# A nanobody against the strand surface of CheW

This site on the chemotaxis protein CheW from Nevskiaceae mixes nonpolar side chains with charged ones and exposed backbone. A binder has to cover the greasy parts while leaving each polar group either a partner or access to water.

Target sequence: MSGARRDDQSLSRWVCFELAGQLYGLPISGVQEVLADISIEPVPGTTPLVLGVINLRGNVVTVLDLRRHFGFPAVQDAQTRIIVVDHGSEALGLCVDRVADVRKLAEGAIKPAPAAGGGAAEAGIRGMVSRSGELLTLLDPARLLAELPLLV

Starting nanobody (VHH): QVQLQESGGGLVQAGDSLRLSCAASGRTESRYAMGWFRQAPGKEREFVAGIRWSSGSTHYADFVKGRFTISRDNVKNTVYLQMNSLKPEDTAVYYCAALNLDLTPTNELYYQYWGQGTQVTVSS

Predicted complex (target, then binder):
């Protein structure tokens, strides 16, 4: 996505973030913005994955706890960020430990996630990139959000 | 979601000044920062200046050395680059860009929306 010229066709950009000291990525094209220091209002009767809602310029945006989605204990601190992503005609917030940077990755470098038990696909994992022992887990937002509990 | 339109480029002589403008439209409320980049023929695109929208805090590339000033107009949704004491090595296509991520506004990879560019040519 470049207004001046086409970017490299074999490369895509990923917003990289942390959960429990591990790196994950979301395609930048689906990310609307990243928020800090915003109050999340709990919503009674929702699943534990739903932290609550935020008022984003008059719109109610549901916020999901990605730590809980991947089986980590819930934690929030001053580095906590909400990544606002596209979800159909609406937006959703993804609560993460911190947003680290943006990386350009070649499609050929993305390795398939292990398919044992089907868990990677159900968790919304597109694939993985390993470099010098650092693992970056790439998420597929469409799959990730389609498999989450029905939300308001 | 954000559209950017640069203007103000042209041909000038060394020592002259130019003011570039970049009008933003669309979903501008998500804006964290805006910036200017440039690309000379045969070179990679490089950061020139950036401004954090809410605070007005500015960042400049070292080669600017006080010659360029970035500013914003919240009412017009416009960012400006005042370029003084222009040199032939400032010749490039200048791009405006917008960043909605809470990240340092100096890295080109962080910018999600880009203008088409405006040519600045400085003759000696």
């Amino acid at each position: 996505m470049s207004g001046a010229r086409r970017d490299d066709q074999s490369l895509s950009r990923w917003v990289c973030f942390e959960l429990a000291g591990q790196l994950y990525g979301l395609p930048i094209s689906g990310v609307q913005e990243v928020l800090a220091d915003i109050s999340i209002e709990p919503v009674p009767g929702t699943t534990p994955l739903v932290l609550g809602v935020i008022n984003l310029r008059g719109n109610v945006v549901t916020v999901l706890d990605l730590r809980r989605h991947f089986g980590f204990p819930a934690v929030q601190d001053a580095q906590t960020r909400i990544i606002v992503v596209d979800h159909g005609s609406e937006a959703l917030g993804l609560c993460v430990d911190r947003v680290a940077d943006v990386r350009k990755l070649a499609e050929g470098a993305i390795k398939p996630a292990p398919a044992a038990g089907g868990g990677a696909a159900e968790a919304g994992i597109r694939g993985m990139v390993s470099r010098s022992g650092e693992l970056l887990t790439l998420l597929d937002p469409a799959r990730l959000l389609a498999e989450l509990p029905l939300l308001v | 979601q954000v559209q950017l339109q640069e203007s103000g480029g042209g041909l000038v002589q060394a020592g002259d000044s130019l003011r570039l403008s970049c009008a933003a439209s669309g979903r501008t409320e998500s804006r964290y920062a805006m910036g200017w980049f440039r690309q000379a023929p045969g070179k990679e695109r490089e950061f020139v200046a950036g401004i954090r929208w809410s605070s007005g805090s500015t960042h400049y590339a070292d080669f600017v050395k006080g010659r360029f000033t970035i500013s914003r107009d919240n009412v017009k949704n416009t960012v400006y680059l005042q370029m003084n004491s222009l040199k032939p090595e400032d010749t490039a296509v200048y791009y405006c860009a917008a960043l909605n991520l809470d990240l340092t506004p100096t890295n080109e990879l962080y910018y999600q929306y880009w203008g088409q560019g405006t040519q600045v040519t400085v003759s000696s």

All structures and binding effects here are computed predictions, and none is an experimental measurement. Numbering is sequential along each chain and follows no antibody scheme. Residues belong to the nanobody unless marked as CheW's or the target's. Each round mutates the incumbent, the best design so far, and is judged against it.

## CDR3 beside target D101 and V102

In round 1, Y110N is predicted to weaken binding. Y110 rests against target D101 and V102, and asparagine keeps that contact while adding hydrogen bonds to both. Other contacts form nearby, but S30 loses its hydrogen bonds to target E33 and R57, as does N100 to the target Q32 backbone. The gains apparently do not cover the losses, and tyrosine stays.

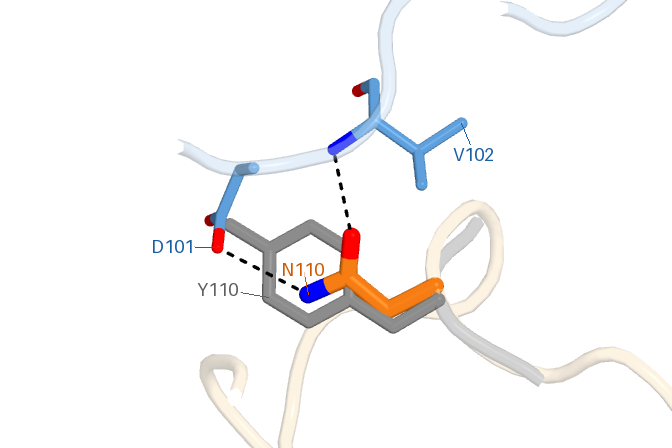
Y110N beside target D101 and V102, with the old side chain gray, the new one orange and target residues blue. Each close-up shows one of several predicted models, with close polar atoms joined by dashes; the text follows the consensus of the predictions, so the two can differ.

## CDR1 beside target E33 and R57

In round 2, S30G is predicted to be very harmful. Serine hydrogen-bonds to target E33 and R57, and with glycine the nanobody cannot be placed reliably. The starting design may depend on that hydroxyl to hold CDR1 against CheW.

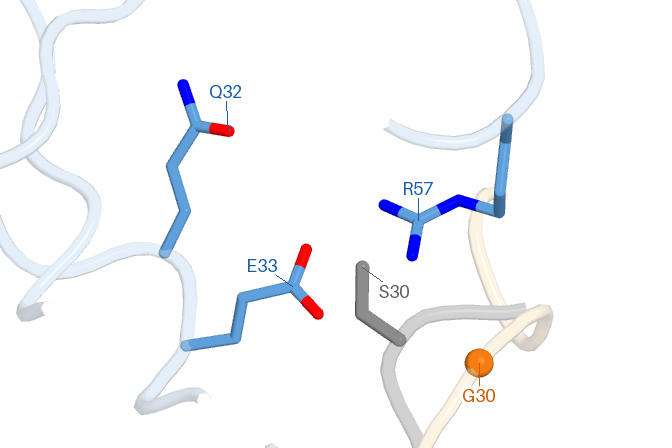
S30G laid onto the earlier pose, with target Q32, E33 and R57.

## CDR3 at target V99 and I28

Round 3, L103K, is predicted to weaken binding greatly. Leucine lies against target V99 and D101, whereas the lysine variant has no dependable pose. Lysine could in principle pair with the aspartate, but putting a charge against the valine probably costs more.

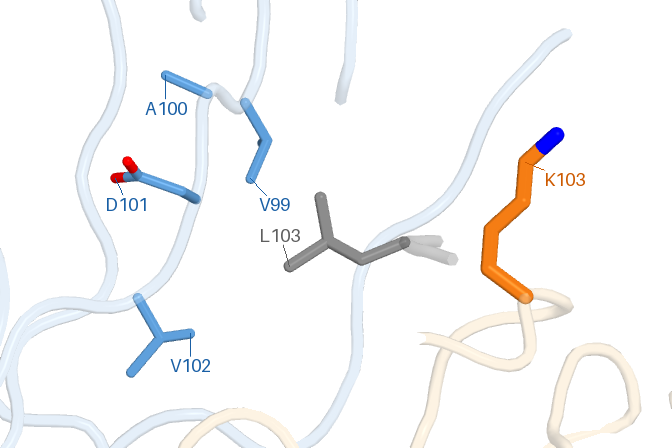
L103K overlaid on the earlier pose, near target V99, A100, D101 and V102.

The Q112R variant of round 4 is predicted to bind far more weakly. Glutamine touches target I28 and hydrogen-bonds to the target V31 backbone. Arginine leaves the binding mode unresolved, perhaps because its longer, charged side chain cannot fit where the amide does.

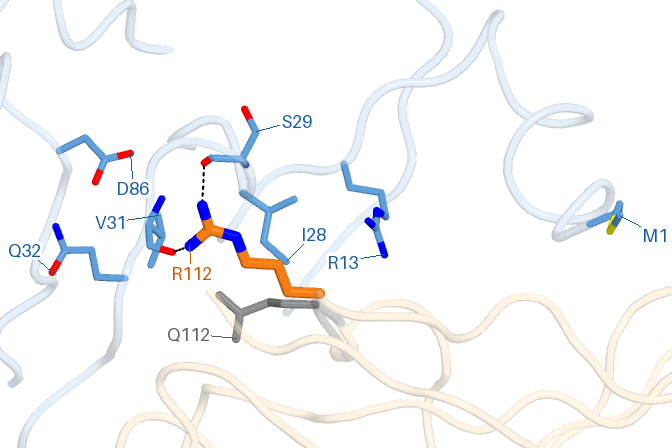
Q112R among target residues including I28, S29, V31 and Q32.

## CDR1 and its charged neighbors

In round 5, Y32K is predicted to strengthen binding. Tyrosine has no stable contact with CheW, while lysine forms a salt bridge with target E33. The pose shifts, and L109 comes to rest against target K104. The new charge pair is the likely source of the gain, and this variant becomes the incumbent.

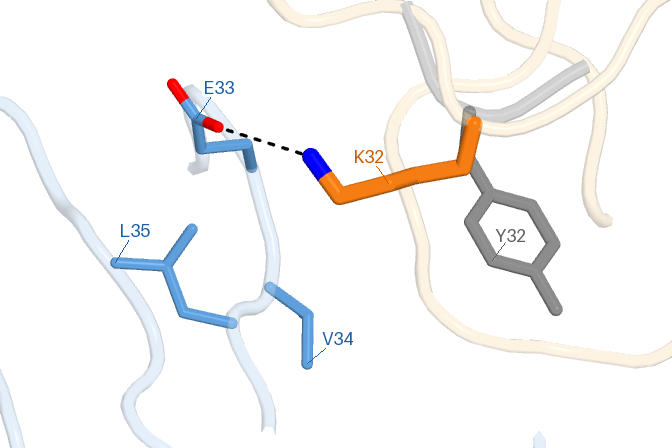
Y32K with target E33, V34 and L35.

E29F, in round 6, is predicted to be harmful. Glutamate sits against target R57, which phenylalanine only grazes. S30 loses its hydrogen bond to that arginine, and the K32 salt bridge disappears. An acidic side chain beside the arginine may help position the whole loop.

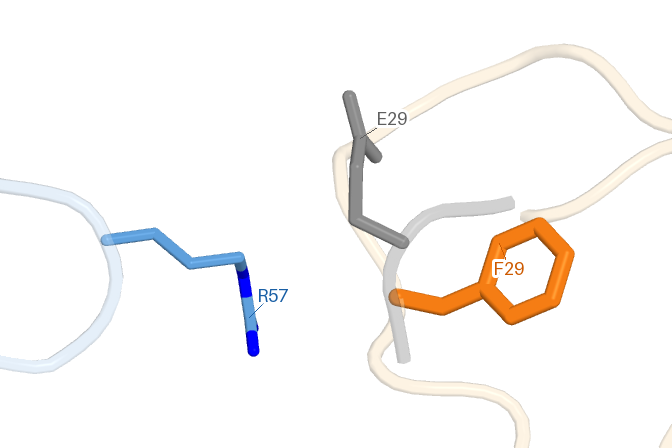
E29F next to target R57.

## CDR3 leucines along the strands

Round 7, L109V, is predicted to weaken binding sharply. L109 hydrogen-bonds through its backbone to target R13 and leans on target K104. No reliable complex emerges with valine, which is shorter and branches nearer the main chain, so it may disturb both interactions.

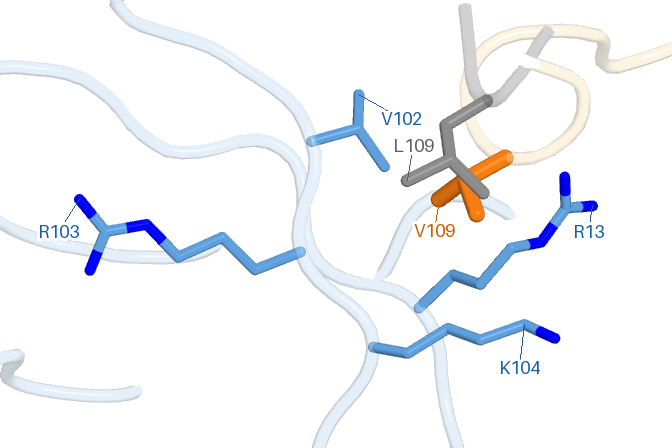
L109V with target R13, V102, R103 and K104.

In round 8, L103Y is predicted to be very harmful. Leucine's fit against target V99 and D101 gives way to an uncertain pose. Together with the lysine result, this suggests a preference for a moderately sized aliphatic side chain.

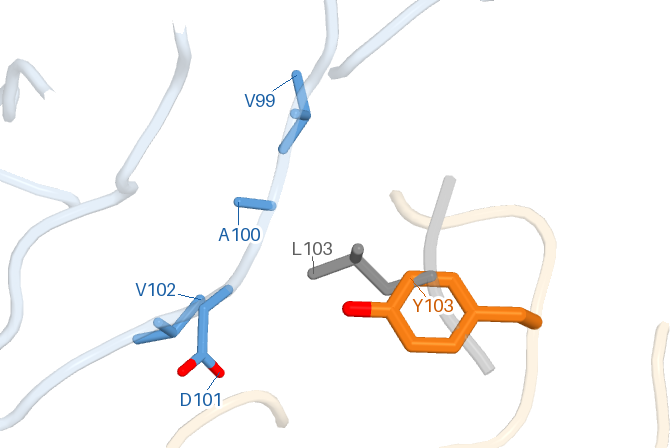
L103Y superposed on the earlier pose, with target V99 through V102.

## CDR1 at position 30

In round 9, S30G, now on the Y32K incumbent, is predicted to be helpful. Serine's hydrogen bonds to target E33 and R57 go, and glycine hardly reaches either residue. Only Y32K separates this from round 2, where the same mutation is predicted to be very harmful. Plausibly K32 now secures the loop and makes the hydroxyl dispensable, though the contacts do not explain why glycine is better. Y32K/S30G is the new incumbent.

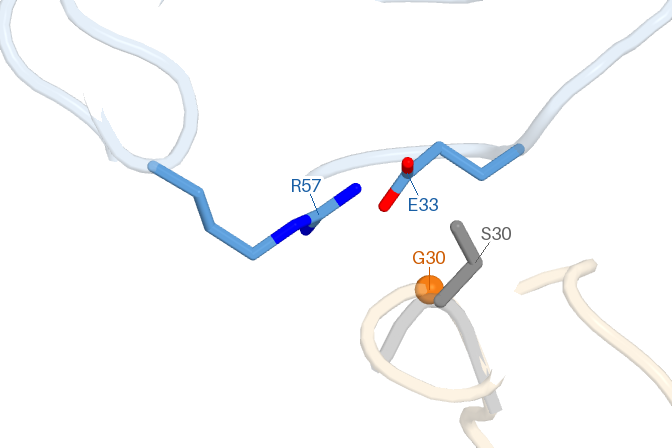
S30G beside target E33 and R57.

## CDR3 around target R13, V15 and V34

Y111R, in round 10, is predicted to weaken binding greatly. Y111 hydrogen-bonds to target R13 through its backbone, and the arginine variant has no convincing placement. Repulsion between the arginines is one possible cause.

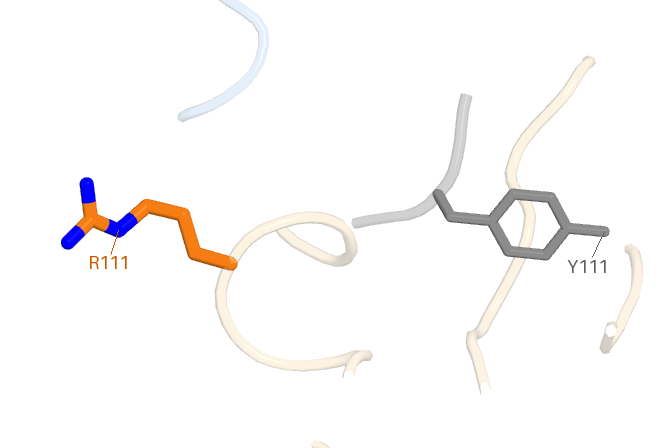
Y111R laid onto the earlier pose, with no target residue close enough to draw.

The round 11 variant, L101K/Q112A, is predicted to bind much more weakly. L101 nestles against target V15 and V34, a poor environment for a charge, and alanine lacks the amide that Q112 offers the target V31 backbone. The pose becomes uncertain, and either mutation could be responsible.

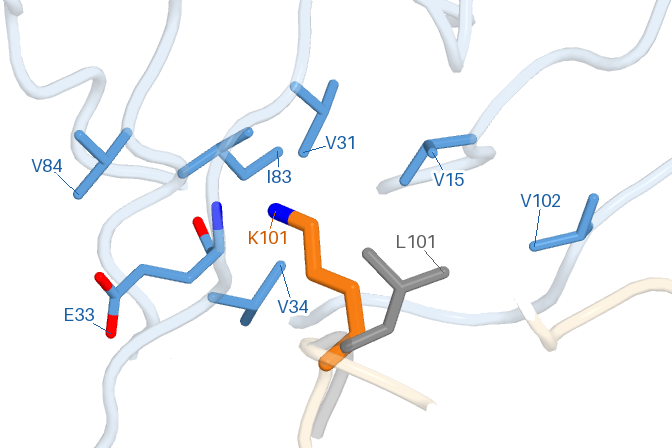
L101K overlaid on the earlier pose, with target residues including V15, V31, V34 and V102.

In round 12, L101W is predicted to be very harmful. Tryptophan is hydrophobic, yet no trustworthy arrangement replaces leucine's contact with target V15 and V34. The indole is probably too bulky for the space.

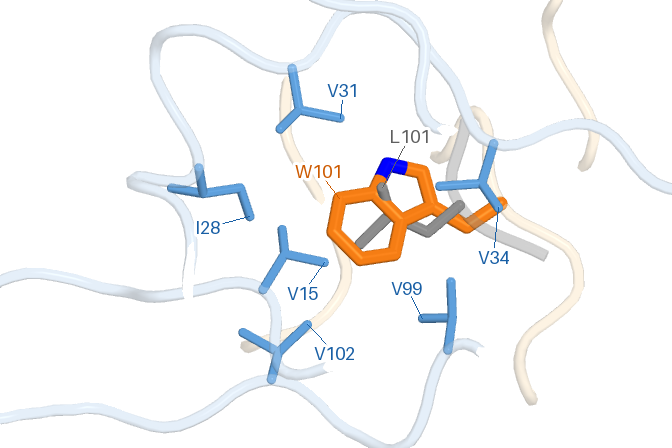
L101W amid target V15, I28, V31, V34, V99 and V102.

## Loop positions bordering the contact surface

Round 13, L99Q/T104D, is predicted to strengthen binding. Neither CDR3 position contacts CheW steadily, before or after. K32 gains a hydrogen bond to the target V34 backbone, while D102 loses its contact with target V34 and its salt bridge to target R81, and Y110 loses a hydrogen bond to target D101. An indirect effect on loop shape is possible, but the contacts give no clear explanation and neither mutation can be credited alone. Both join the incumbent.

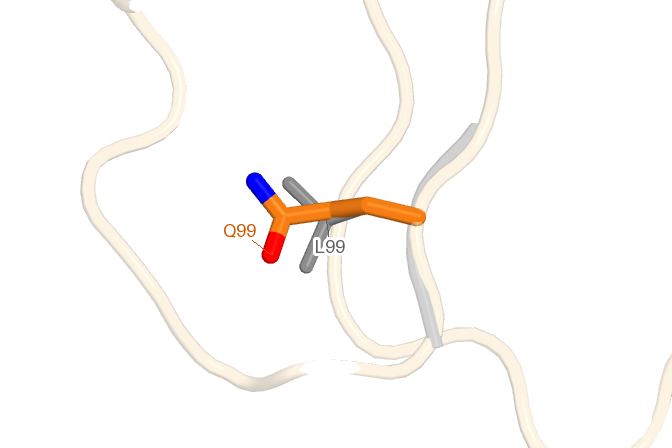
L99Q, with no target residue near enough to be shown.

In round 14, R27K/Y111M is predicted to be harmless, leaving binding about the same. R27 in CDR1 only brushes target Q32, and lysine makes no lasting contact. M111 keeps the backbone hydrogen bond to target R13, so that bond evidently needs no aromatic ring. L109 gains contact with target R13 and V102, but the incumbent stands.

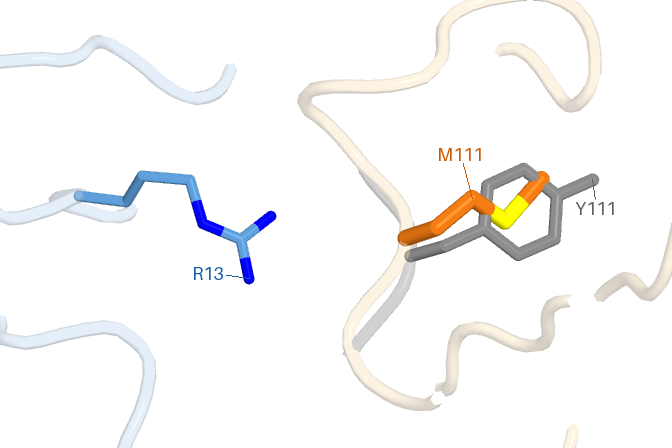
Y111M beside target R13.

## CDR3 facing target D101

E108T/Y110R, in round 15, is predicted to weaken binding greatly. Position 108 only skims target R13 with either side chain. R110 keeps tyrosine's contact with target V102 and forms a salt bridge with target D101. Elsewhere, K32 loses its hydrogen bond to the target V34 backbone, and L101 parts from target V15.

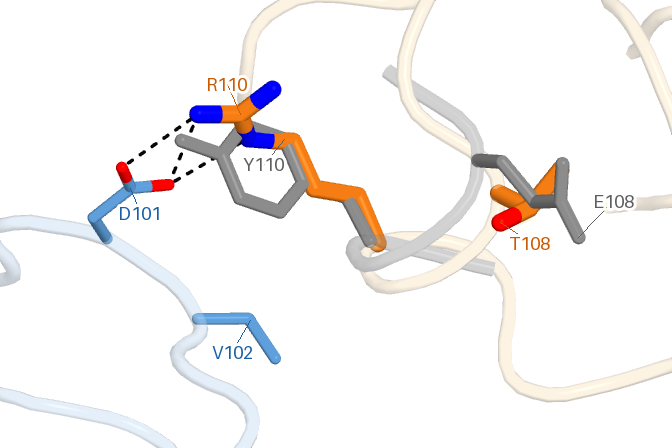
E108T/Y110R with target D101 and V102.

In round 16, Y110R alone is predicted to leave binding essentially unchanged. Arginine again pairs with target D101 and lies against target V102, which L109 now also touches. This points to E108T as the damaging mutation in round 15, at least alongside R110. Glutamate may contribute through longer-range attraction to target R13 or through loop shape. The incumbent keeps Y110.

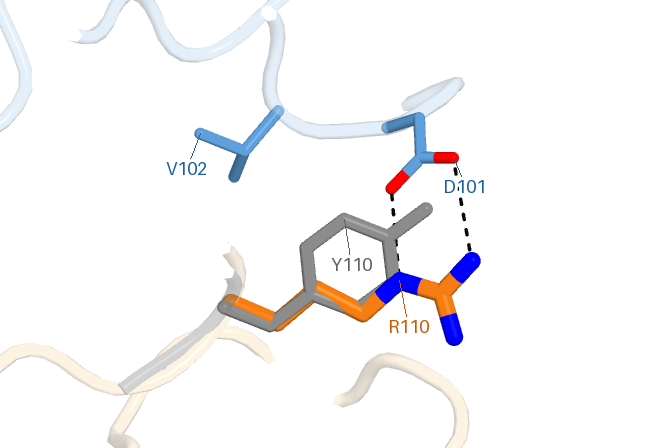
Y110R against target D101 and V102.

## CDR3 in the nonpolar patch

Round 17, L101Y, is predicted to be very harmful. Tyrosine reaches beyond leucine's partners, target V15 and V34, to target I28, V31 and V102. Meanwhile Q112 loses its hold on target I28 and the V31 backbone. The larger ring seems to gain its contacts by displacing a useful neighbor.

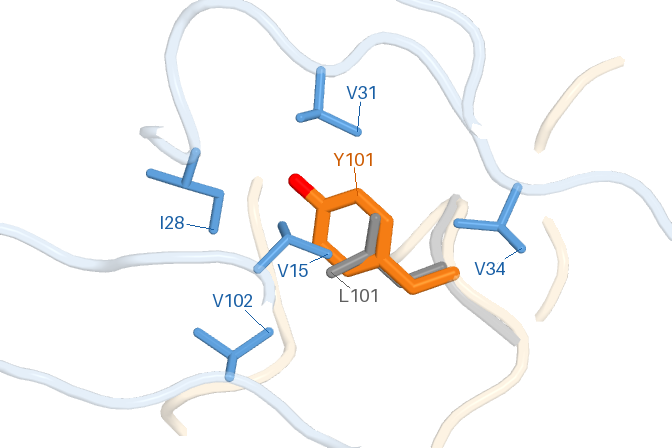
L101Y among target V15, I28, V31, V34 and V102.

The L101R/L103P variant of round 18 is predicted to bind far more weakly. Both leucines lie against target valines, and without them no dependable pose is found. Arginine brings charge to a nonpolar patch and proline restricts the backbone, but their effects cannot be separated here.

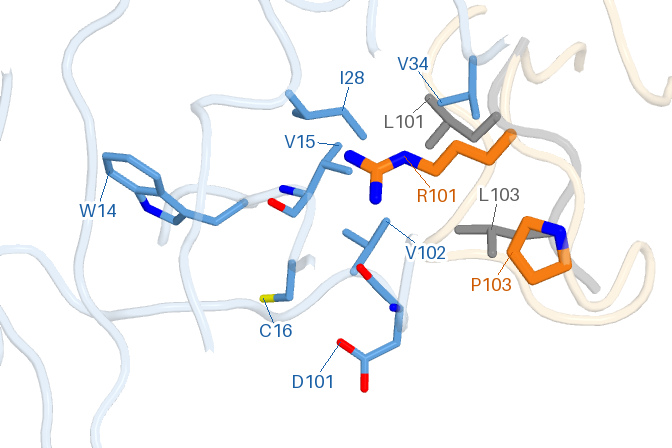
L101R/L103P laid onto the earlier pose, with target residues including V15, V34, D101 and V102.

## The whole interface

The best design is the round 13 incumbent, S30G/Y32K/L99Q/T104D. It is predicted to bind much more tightly than the starting nanobody, through a confidently modelled interface.

Final sequence: QVQLQESGGGLVQAGDSLRLSCAASGRTEGRKAMGWFRQAPGKEREFVAGIRWSSGSTHYADFVKGRFTISRDNVKNTVYLQMNSLKPEDTAVYYCAAQNLDLDPTNELYYQYWGQGTQVTVSS

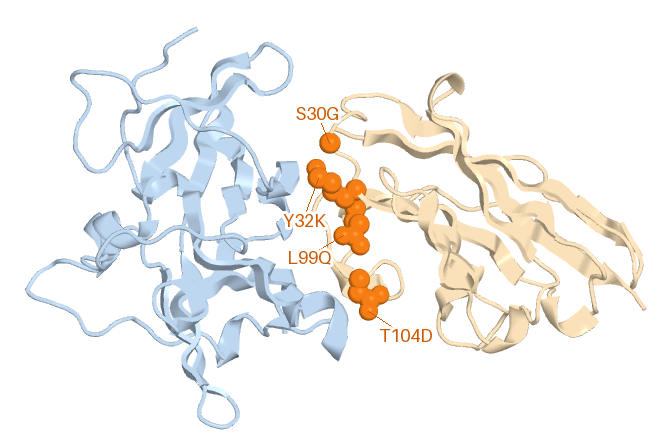
The final complex, with CheW pale blue, the nanobody pale orange and side chains that differ from the start as orange spheres.

The predictions favor a CDR3 with leucines at 101, against target V15 and V34, at 103, against target V99 and D101, and at 109, against target K104. Hydrogen bonds surround them: N100 pairs backbone to backbone with target V34, Q112 offers a neutral amide to the target V31 backbone, and the main chain at 109 and 111 engages target R13. Position 110 accepts tyrosine or arginine better than the shorter asparagine, and 111 tolerates methionine, tested alongside R27K. Q99 and D104 are favored as a pair.

In CDR1, the predictions favor complementary charges, with K32 facing target E33 and E29 beside target R57. Glycine at 30 helps only once K32 is present.

They disfavor positive charge or large rings at 101 and 103, valine at 109, arginine at 111 or 112, phenylalanine at 29, and threonine at 108 alongside R110. Extra contacts are no guarantee of tighter predicted binding at this site, particularly when they displace a neighbor's.